Engineer: Which surface does this nanobody cover on its target, a WYL domain-containing protein from Bacillales?

The target sequence is: MLNILEGQAIKFSYTNWKGESGTRRAVYMSIYHGSTEYHPETQWLMEAHDLDKHATRIFAMRDMSNVKYIKE

The starting nanobody is: QVQLQESGGGLVQPGGSLRLSCAASGFTFNRYTMNWVRQAPGEGREWVSSIAANSNVKYYADSVKGRFTIARDNVKNTLYLLMDSLKSDDTAVYYCARAIYGDGDYNDGDYSWGQGTQVTVSS

Predicted complex (target, then binder):
């Protein structure tokens, strides 16, 4: 389980549903156990404000790795 | 399903103030980050501010920091944007939005949107 302070800017590796991996920068907002319209199985999800796209996005926590704190 | 209804817009002079509201229904409001996004005439949508489910984190675009305040009432399922020191560049339709997409990819269909409320700042 990730131990990230709410409002903390983080950098992490993320692999999307297509298997494409990349580095993401985001401000951690919350986590919850649930599903989305496009991903119906229940799992741990993170809401974070993506600092490159300037949008709140939902990340599957199982597909995150290499989490580091950053200064935004 | 998810329903978002913005209100509180209007015509205001530069330096003026407005409070926008967004009534939310059809989902568990207190579990989701909520967002304000705006669209000026002829422009794309611009993120304005976000507030975490429990209000512990509030985050703002640089263009509005110090002038706008985001807030929420999880009992009334209502999102707010308090706008002070308004400028002509703030003229836009303001939308209340909730993220609906998983898997970390951005696209234009990744939010549930309200119909918007017009804010016009004119001298």
């Amino acid at each position: 389980m990730l131990n990230i302070l709410e409002g903390q800017a983080i950098k992490f590796s993320y692999t999307n549903w297509k298997g494409e991996s990349g580095t993401r920068r985001a401000v951690y907002m919350s986590i919850y156990h649930g599903s989305t319209e496009y991903h119906p199985e229940t799992q741990w999800l993170m809401e974070a404000h993506d600092l490159d796209k300037h949008a709140t996005r939902i990340f599957a926590m199982r597909d995150m790795s290499n989490v580091k704190y950053i200064k935004e | 399903q998810v329903q978002l209804q913005e209100s509180g817009g209007g015509l205001v002079q530069p330096g003026g103030s407005l409070r926008l509201s967004c009534a939310a229904s059809g989902f568990t409001f207190n579990r989701y980050t909520m967002n304000w996004v705006r669209q000026a005439p002829g422009e794309g949508r611009e993120w304005v501010s976000s507030i975490a489910a429990n209000s512990n984190v509030k985050y703002y675009a640089d263009s509005v920091k110090g002038r706008f305040t985001i807030a929420r009432d999880n009992v009334k399922n209502t999102l707010y944007l308090l706008m002070d020191s308004l400028k002509s560049d703030d003229t836009a339709v303001y939308y209340c939005a909730r993220a609906i997409y998983g898997d970390g990819d951005y696209n234009d269909g990744d939010y549930s949107w309200g119909q918007g409320t017009q804010v016009t700042v004119s001298s």

Analyst: It covers a face of beta strands and the adjoining loops. Numbered sequentially along each chain, binder CDR1 and CDR2 meet target M29, E47 and T56, while CDR3 runs along target R57 and I58. Every structure and outcome here is a prediction, with no binding measurement behind it.

Engineer: With that nanobody as the parent sequence, what do A52W and Y101V do?

Analyst: Binder A52 in CDR2 rests on target M29, and Y101 in CDR3 on target Y38. The mutant is predicted to bind worse. It has no reliable placement, so crowding by tryptophan and loss of an aromatic contact are only possible explanations.

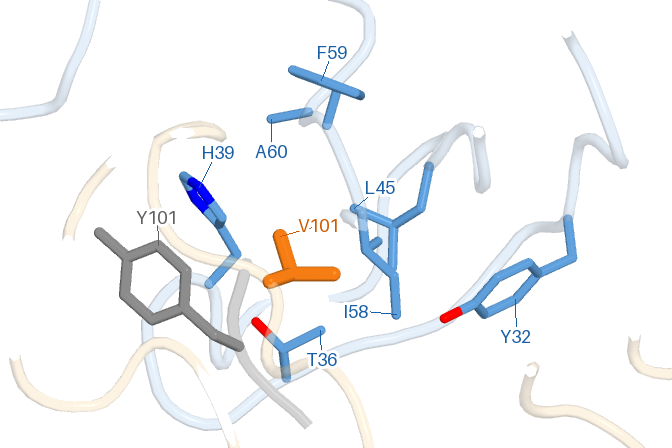
Y101V near target Y32, T36, H39 and I58, with the old side chain gray, the new one orange and target residues blue. Dashes in these pictures mark polar contacts in a single prediction; only those that persist from model to model count as bonds in the text.

Engineer: What about R31L, A52Y and G102S?

Analyst: Binder R31 in CDR1 grazes target Y32, H33 and E47, A52 meets target M29, and G102 in CDR3 brushes target T36 and I58. Predicted binding is weaker, and the arrangement is uncertain. A large ring at position 52 is again a suspect, though it is not isolated.

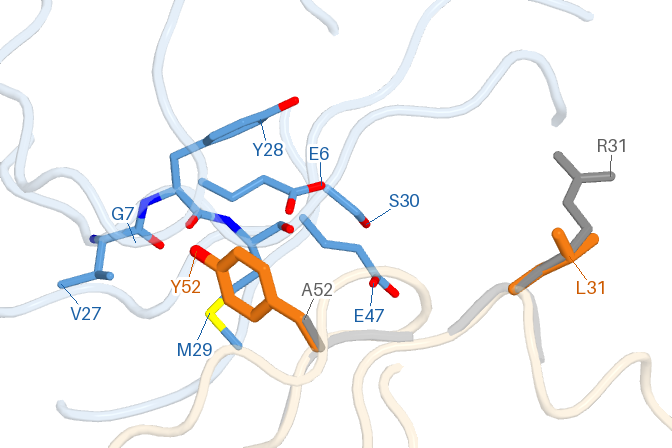
A52Y and R31L laid onto the parent's pose, near target E6, M29, S30 and E47.

Engineer: And R31K, N54G and Y101S?

Analyst: Binder R31 makes only glancing contacts, N54 in CDR2 just reaches target E6, and Y101 leans on target Y38. This set is predicted to be deleterious. No dependable complex emerges, but both mutants that shrink Y101 fare worse, suggesting its ring is useful.

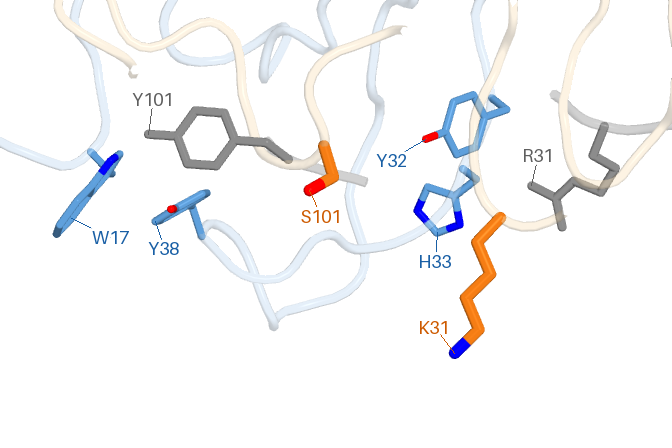
Y101S and R31K with target W17, Y32, H33 and Y38.

Engineer: How do R31Q, T33V and S55N compare?

Analyst: Binder T33 in CDR1 touches target T56 and hydrogen-bonds to target E47 through both side chain and backbone. Binder R31 is peripheral, and S55 has no lasting contact. Predicted binding is stronger, and this becomes the parent sequence. V33 keeps the backbone bond and nestles among target M29, E47 and T56, while Q31 stays peripheral and N55 unengaged. Swapping a hydroxyl for a methyl beside methionine plausibly helps, although the three substitutions share the result. Elsewhere, binder D105 loses its bonds to target N16 and R24.

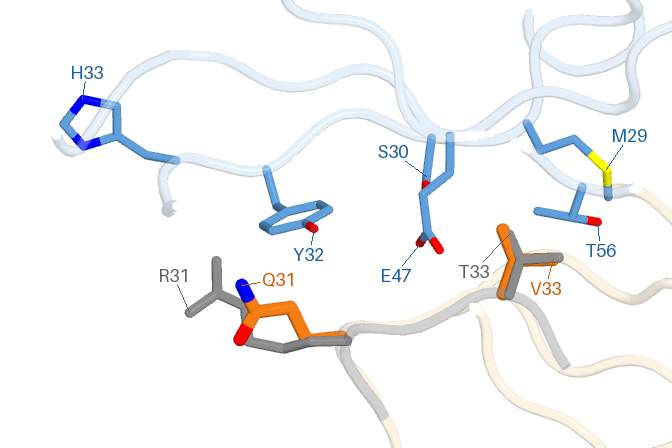
T33V and R31Q with target M29, Y32, E47 and T56.

Engineer: What happens with V33T and N54G?

Analyst: Binder V33 sits among those three target residues, and N54 now hydrogen-bonds to target E6. The mutant is predicted to bind far worse and cannot be placed reliably. Threonine may weaken the nonpolar packing, while glycine removes the amide that reaches the target glutamate.

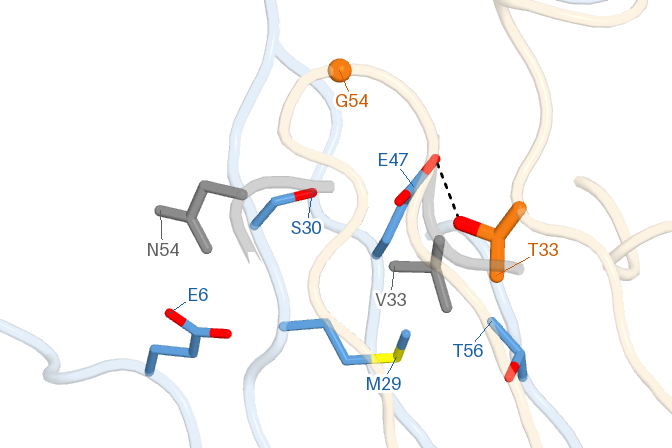
V33T and N54G with target E6, M29, E47 and T56.

Engineer: And V33K alone?

Analyst: It replaces the same valine against target M29, E47 and T56, and predicted binding is far weaker. The geometry is unresolved. Lysine might seem a partner for the glutamate, but the space probably cannot accommodate a long, charged side chain.

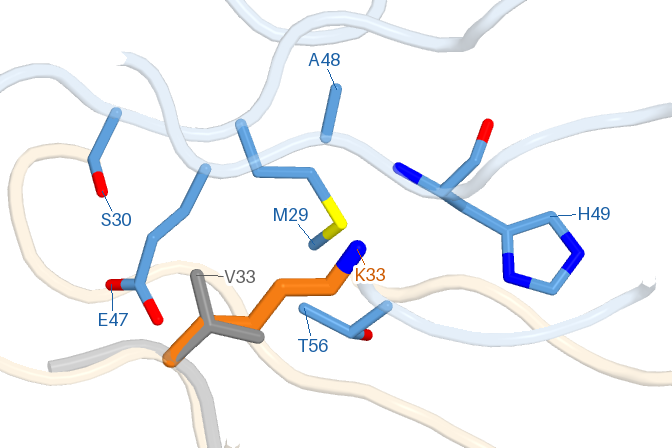
V33K laid onto the parent's pose, near target M29, E47, H49 and T56.

Engineer: What do A99Y and D103A do in CDR3?

Analyst: Binder A99 touches target I58. Binder D103 lies against target Y14 and N16, hydrogen-bonding to Y14, H39 and the W17 backbone. The pair is predicted to be strongly deleterious, with no trustworthy binding mode. Tyrosine may be too bulky, and alanine cannot supply the carboxylate's hydrogen bonds.

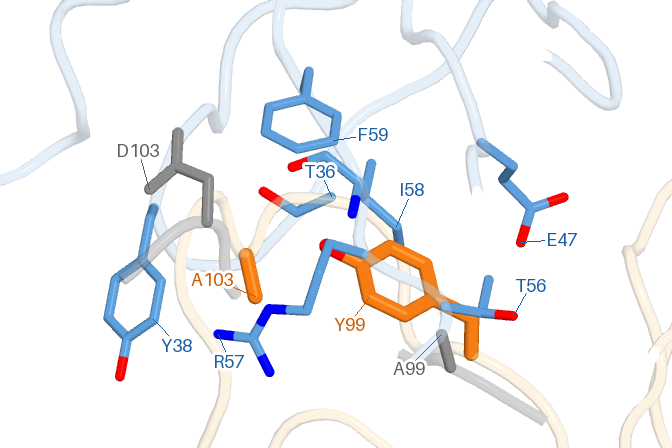
D103A and A99Y laid onto the parent's pose, near target Y38, T56, R57 and I58.

Engineer: How about V57F?

Analyst: Binder V57 in CDR2 covers target E6, G7 and M29. This mutant is predicted to bind far better and becomes the parent sequence. F57 retains those contacts and extends to target V27, although binder Y59 loses touch with target L51. Because target G7 has no side chain, it probably leaves room for a broad ring to lie against the neighboring valine and methionine.

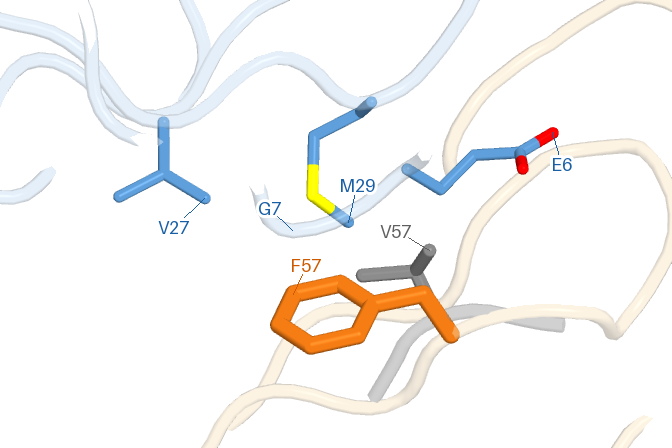
V57F with target E6, G7, V27 and M29.

Engineer: What follows from F29V and D105E?

Analyst: Binder F29 in CDR1 has no persistent target contact. In this parent, binder D105 hydrogen-bonds to target N16 and forms a salt bridge with target R24, close to the like-charged target E20. Predicted binding is far weaker. E105 keeps those interactions, but binder F57 loses target V27, binder D110 loses a salt bridge to target R57, and the bond to target E6 passes from binder N54 to N55. One possibility is that F29 supports the loops from within.

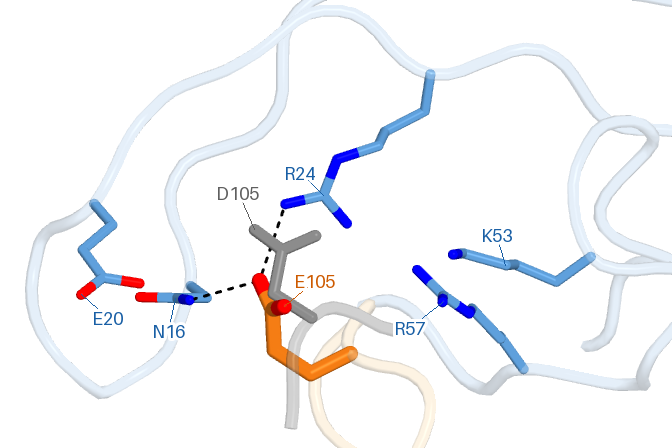
D105E with target N16, E20, R24 and R57.

Engineer: And A99L?

Analyst: The binder alanine's methyl rests on target I58. Leucine is predicted to be strongly deleterious. It reaches target T56, R57 and I58, but binder Y111 no longer lies against target T56. The longer side chain seems to gain its contacts by displacing a neighbor.

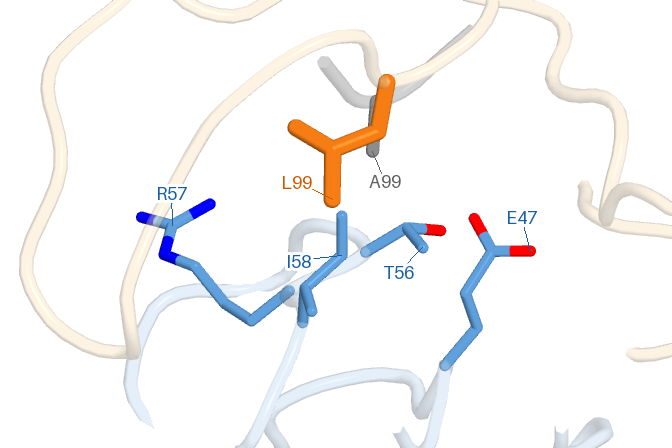
A99L with target E47, T56, R57 and I58.

Engineer: What about A99V with D105E?

Analyst: Binder A99 again starts on target I58, and D105 is bonded to target N16 and R24. The combination is predicted to be beneficial, and both substitutions enter the parent sequence. V99 spans target T56 and I58, E105 trades the old interactions for a backbone hydrogen bond to target R57, and binder Y32 gains contact with target E47. Valine may fill space that leucine overfills, though its contribution is not separated from that of E105.

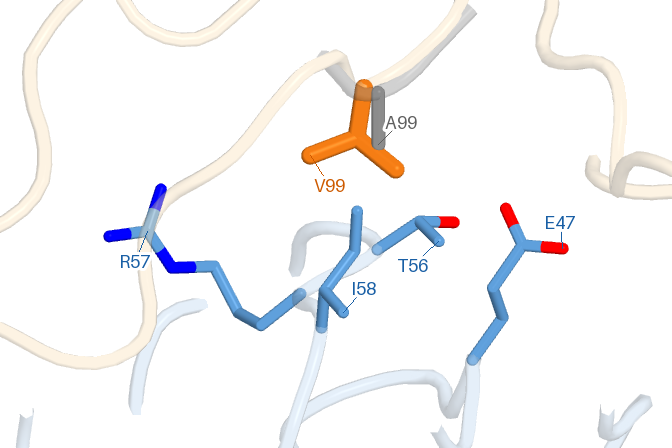
A99V with target E47, T56, R57 and I58.

Engineer: How do A52G, N56S and D103S fare?

Analyst: Binder A52 now skims target E6, M29 and S30, and N56 grazes target E6. Binder D103 touches target N16 and hydrogen-bonds with target Y14, W17 and R24. The mutant is predicted to bind far worse. S103 exchanges that network for contact with target Y38, and binder Y32, A53 and Y101 lose their contacts with target E47, S30 and T36, respectively. New hydrogen bonds, including binder S56 to target E6, apparently do not compensate.

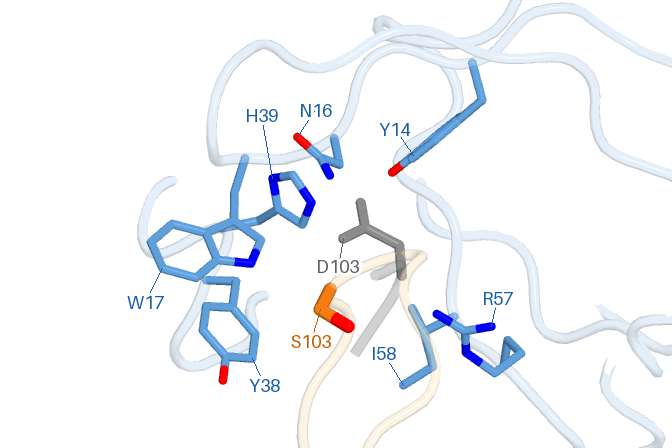
D103S with target Y14, N16, W17 and Y38.

Engineer: And F57V with V99A?

Analyst: Binder F57 covers target E6, G7, V27 and M29, while V99 meets target T56 and I58. Predicted binding is far weaker. Position 57 no longer reaches target V27, nor position 99 target T56, although binder Y59 regains target L51. This fits the idea that the larger side chains fill useful space.

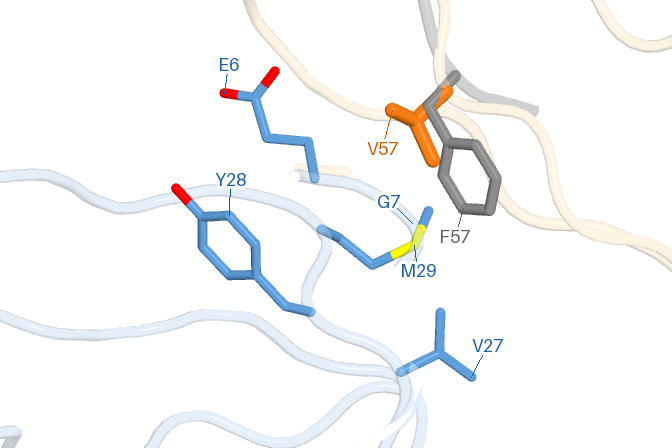
F57V with target E6, G7, V27 and M29.

Engineer: What does A52G do by itself?

Analyst: Binder A52 has only light contact with target E6, M29 and S30. Removing its methyl is predicted to be strongly deleterious. Binder A53 again loses its backbone hydrogen bond to target S30, and binder Y32 and Y101 lose target E47 and T36, even as binder D103 gains contacts. Glycine may loosen CDR2, which could also explain much of the result with N56S and D103S.

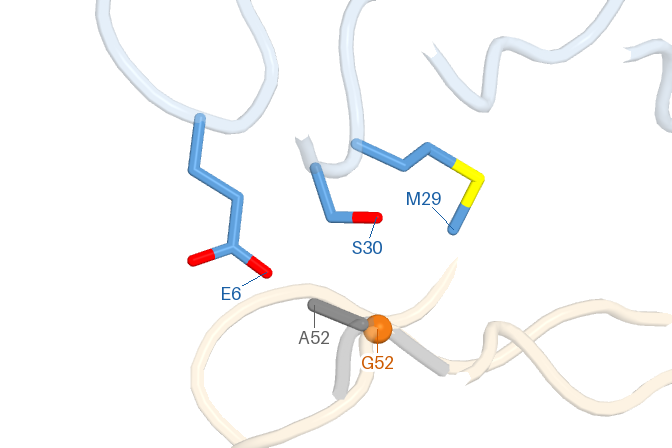
A52G with target E6, M29 and S30.

Engineer: What about V33T, V99A and D110N?

Analyst: Both binder valines touch target T56, and binder D110 pairs with target R57. This mutant is predicted to bind far worse. T33 adds a hydrogen bond to target E47 and A99 keeps the valine's partners, but N110 disengages and binder G102 loses its backbone pairing with target I58. Removing the charge opposite the arginine probably contributes, perhaps alongside less snug packing.

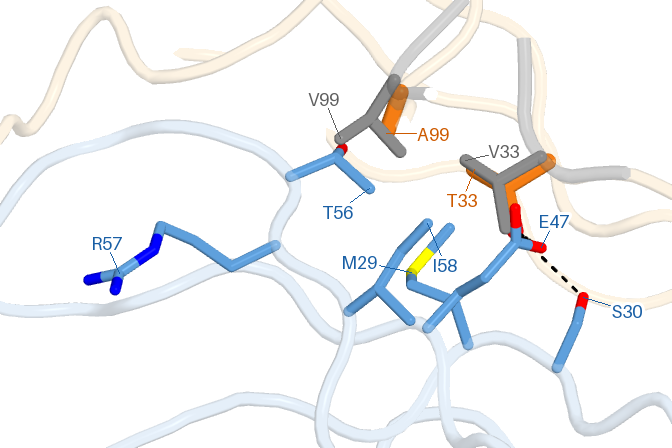
V33T and V99A with target M29, E47, T56 and I58.

Engineer: And Q31D, V33A and N56D?

Analyst: Binder Q31 now rests on target Y32, V33 sits among target M29, E47 and T56, and N56 skims target E6. Predicted binding is far weaker. D31 leaves the target tyrosine, A33 retains only target E47, and D56 makes no stable contact. Alanine likely leaves a gap, and an acid at position 31 may be unwelcome near target E47.

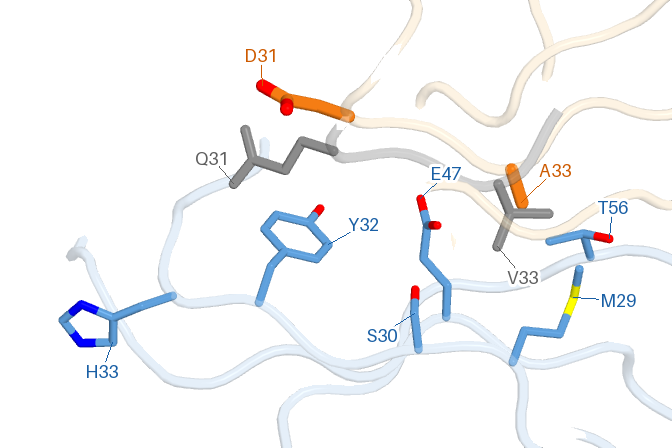
V33A and Q31D with target M29, Y32, E47 and T56.

Engineer: How does N56D behave alone?

Analyst: The binder asparagine only brushes target E6. The substitution is predicted to be neutral, so the parent sequence stays. D56 sits near that like-charged glutamate without evident cost, perhaps because water screens the charges. That points toward Q31D or V33A in the previous mutant.

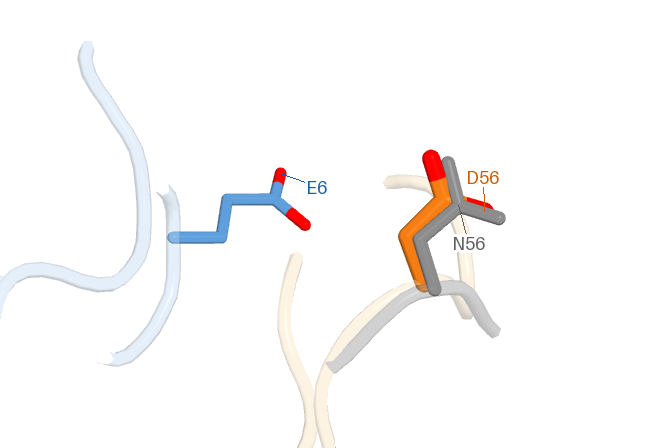
N56D with target E6.

Engineer: What do V33H and S50L do?

Analyst: Binder V33 and the CDR2 residue S50 both touch target M29, and the serine hydrogen-bonds to target T56. Together the substitutions are predicted to be strongly deleterious. No credible placement is available, but both add bulk to what seems a tight region, and leucine lacks the bonding hydroxyl.

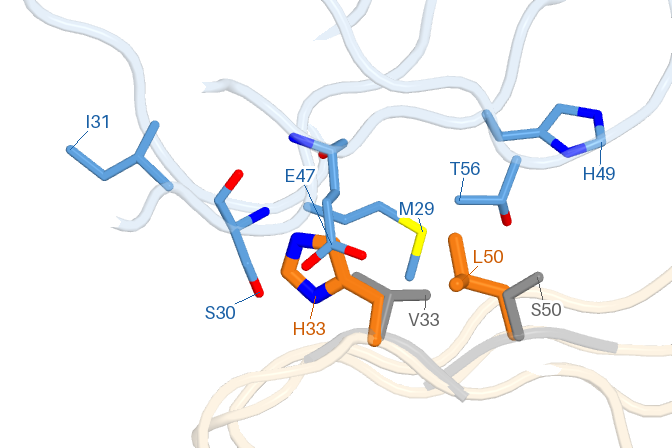
V33H and S50L laid onto the parent's pose, near target M29, E47, H49 and T56.

Engineer: Which design is best overall?

Analyst: The one carrying R31Q, T33V, S55N, V57F, A99V and D105E. It is predicted to bind far better than the start, with a confidently modelled interface.

Its sequence is: QVQLQESGGGLVQPGGSLRLSCAASGFTFNQYVMNWVRQAPGEGREWVSSIAANNNFKYYADSVKGRFTIARDNVKNTLYLLMDSLKSDDTAVYYCARVIYGDGEYNDGDYSWGQGTQVTVSS

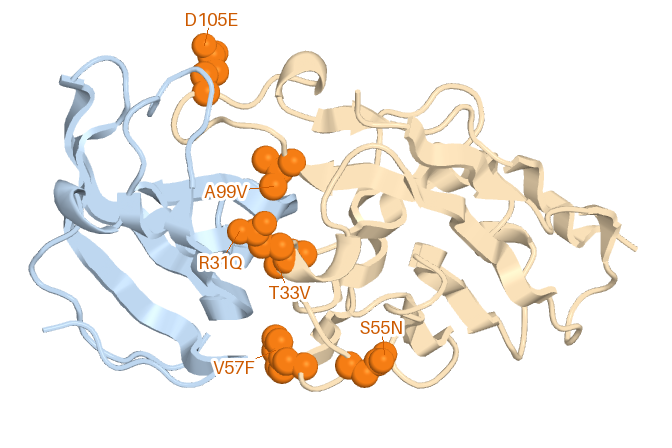
The final complex, with the target pale blue, the binder pale orange and side chains that differ from the start as orange spheres.

Engineer: What does this target want from a binder?

Analyst: The predictions favor nonpolar side chains sized to each site. The clearest case is phenylalanine at binder position 57, over target G7, V27 and M29. Valine appears to suit position 33, among target M29, E47 and T56, and position 99, against target T56 and I58. Alanine is favored at 52, and probably tyrosine at 101, beside target Y38.

Around that packing, the favored design keeps polar partners: binder N35, S50 and Y111 for target T56, binder D103 for target Y14 and W17, binder D110 for target R57, and the CDR3 backbone along target R57 and I58. Binder position 56 tolerates aspartate.

The predictions argue against lysine at binder position 33, glycine at 52 and leucine at 99. Less directly, combined substitutions warn against large rings at 52 or 99, shrinking binder F29 or V33, and removing the carboxylates at 103 and 110.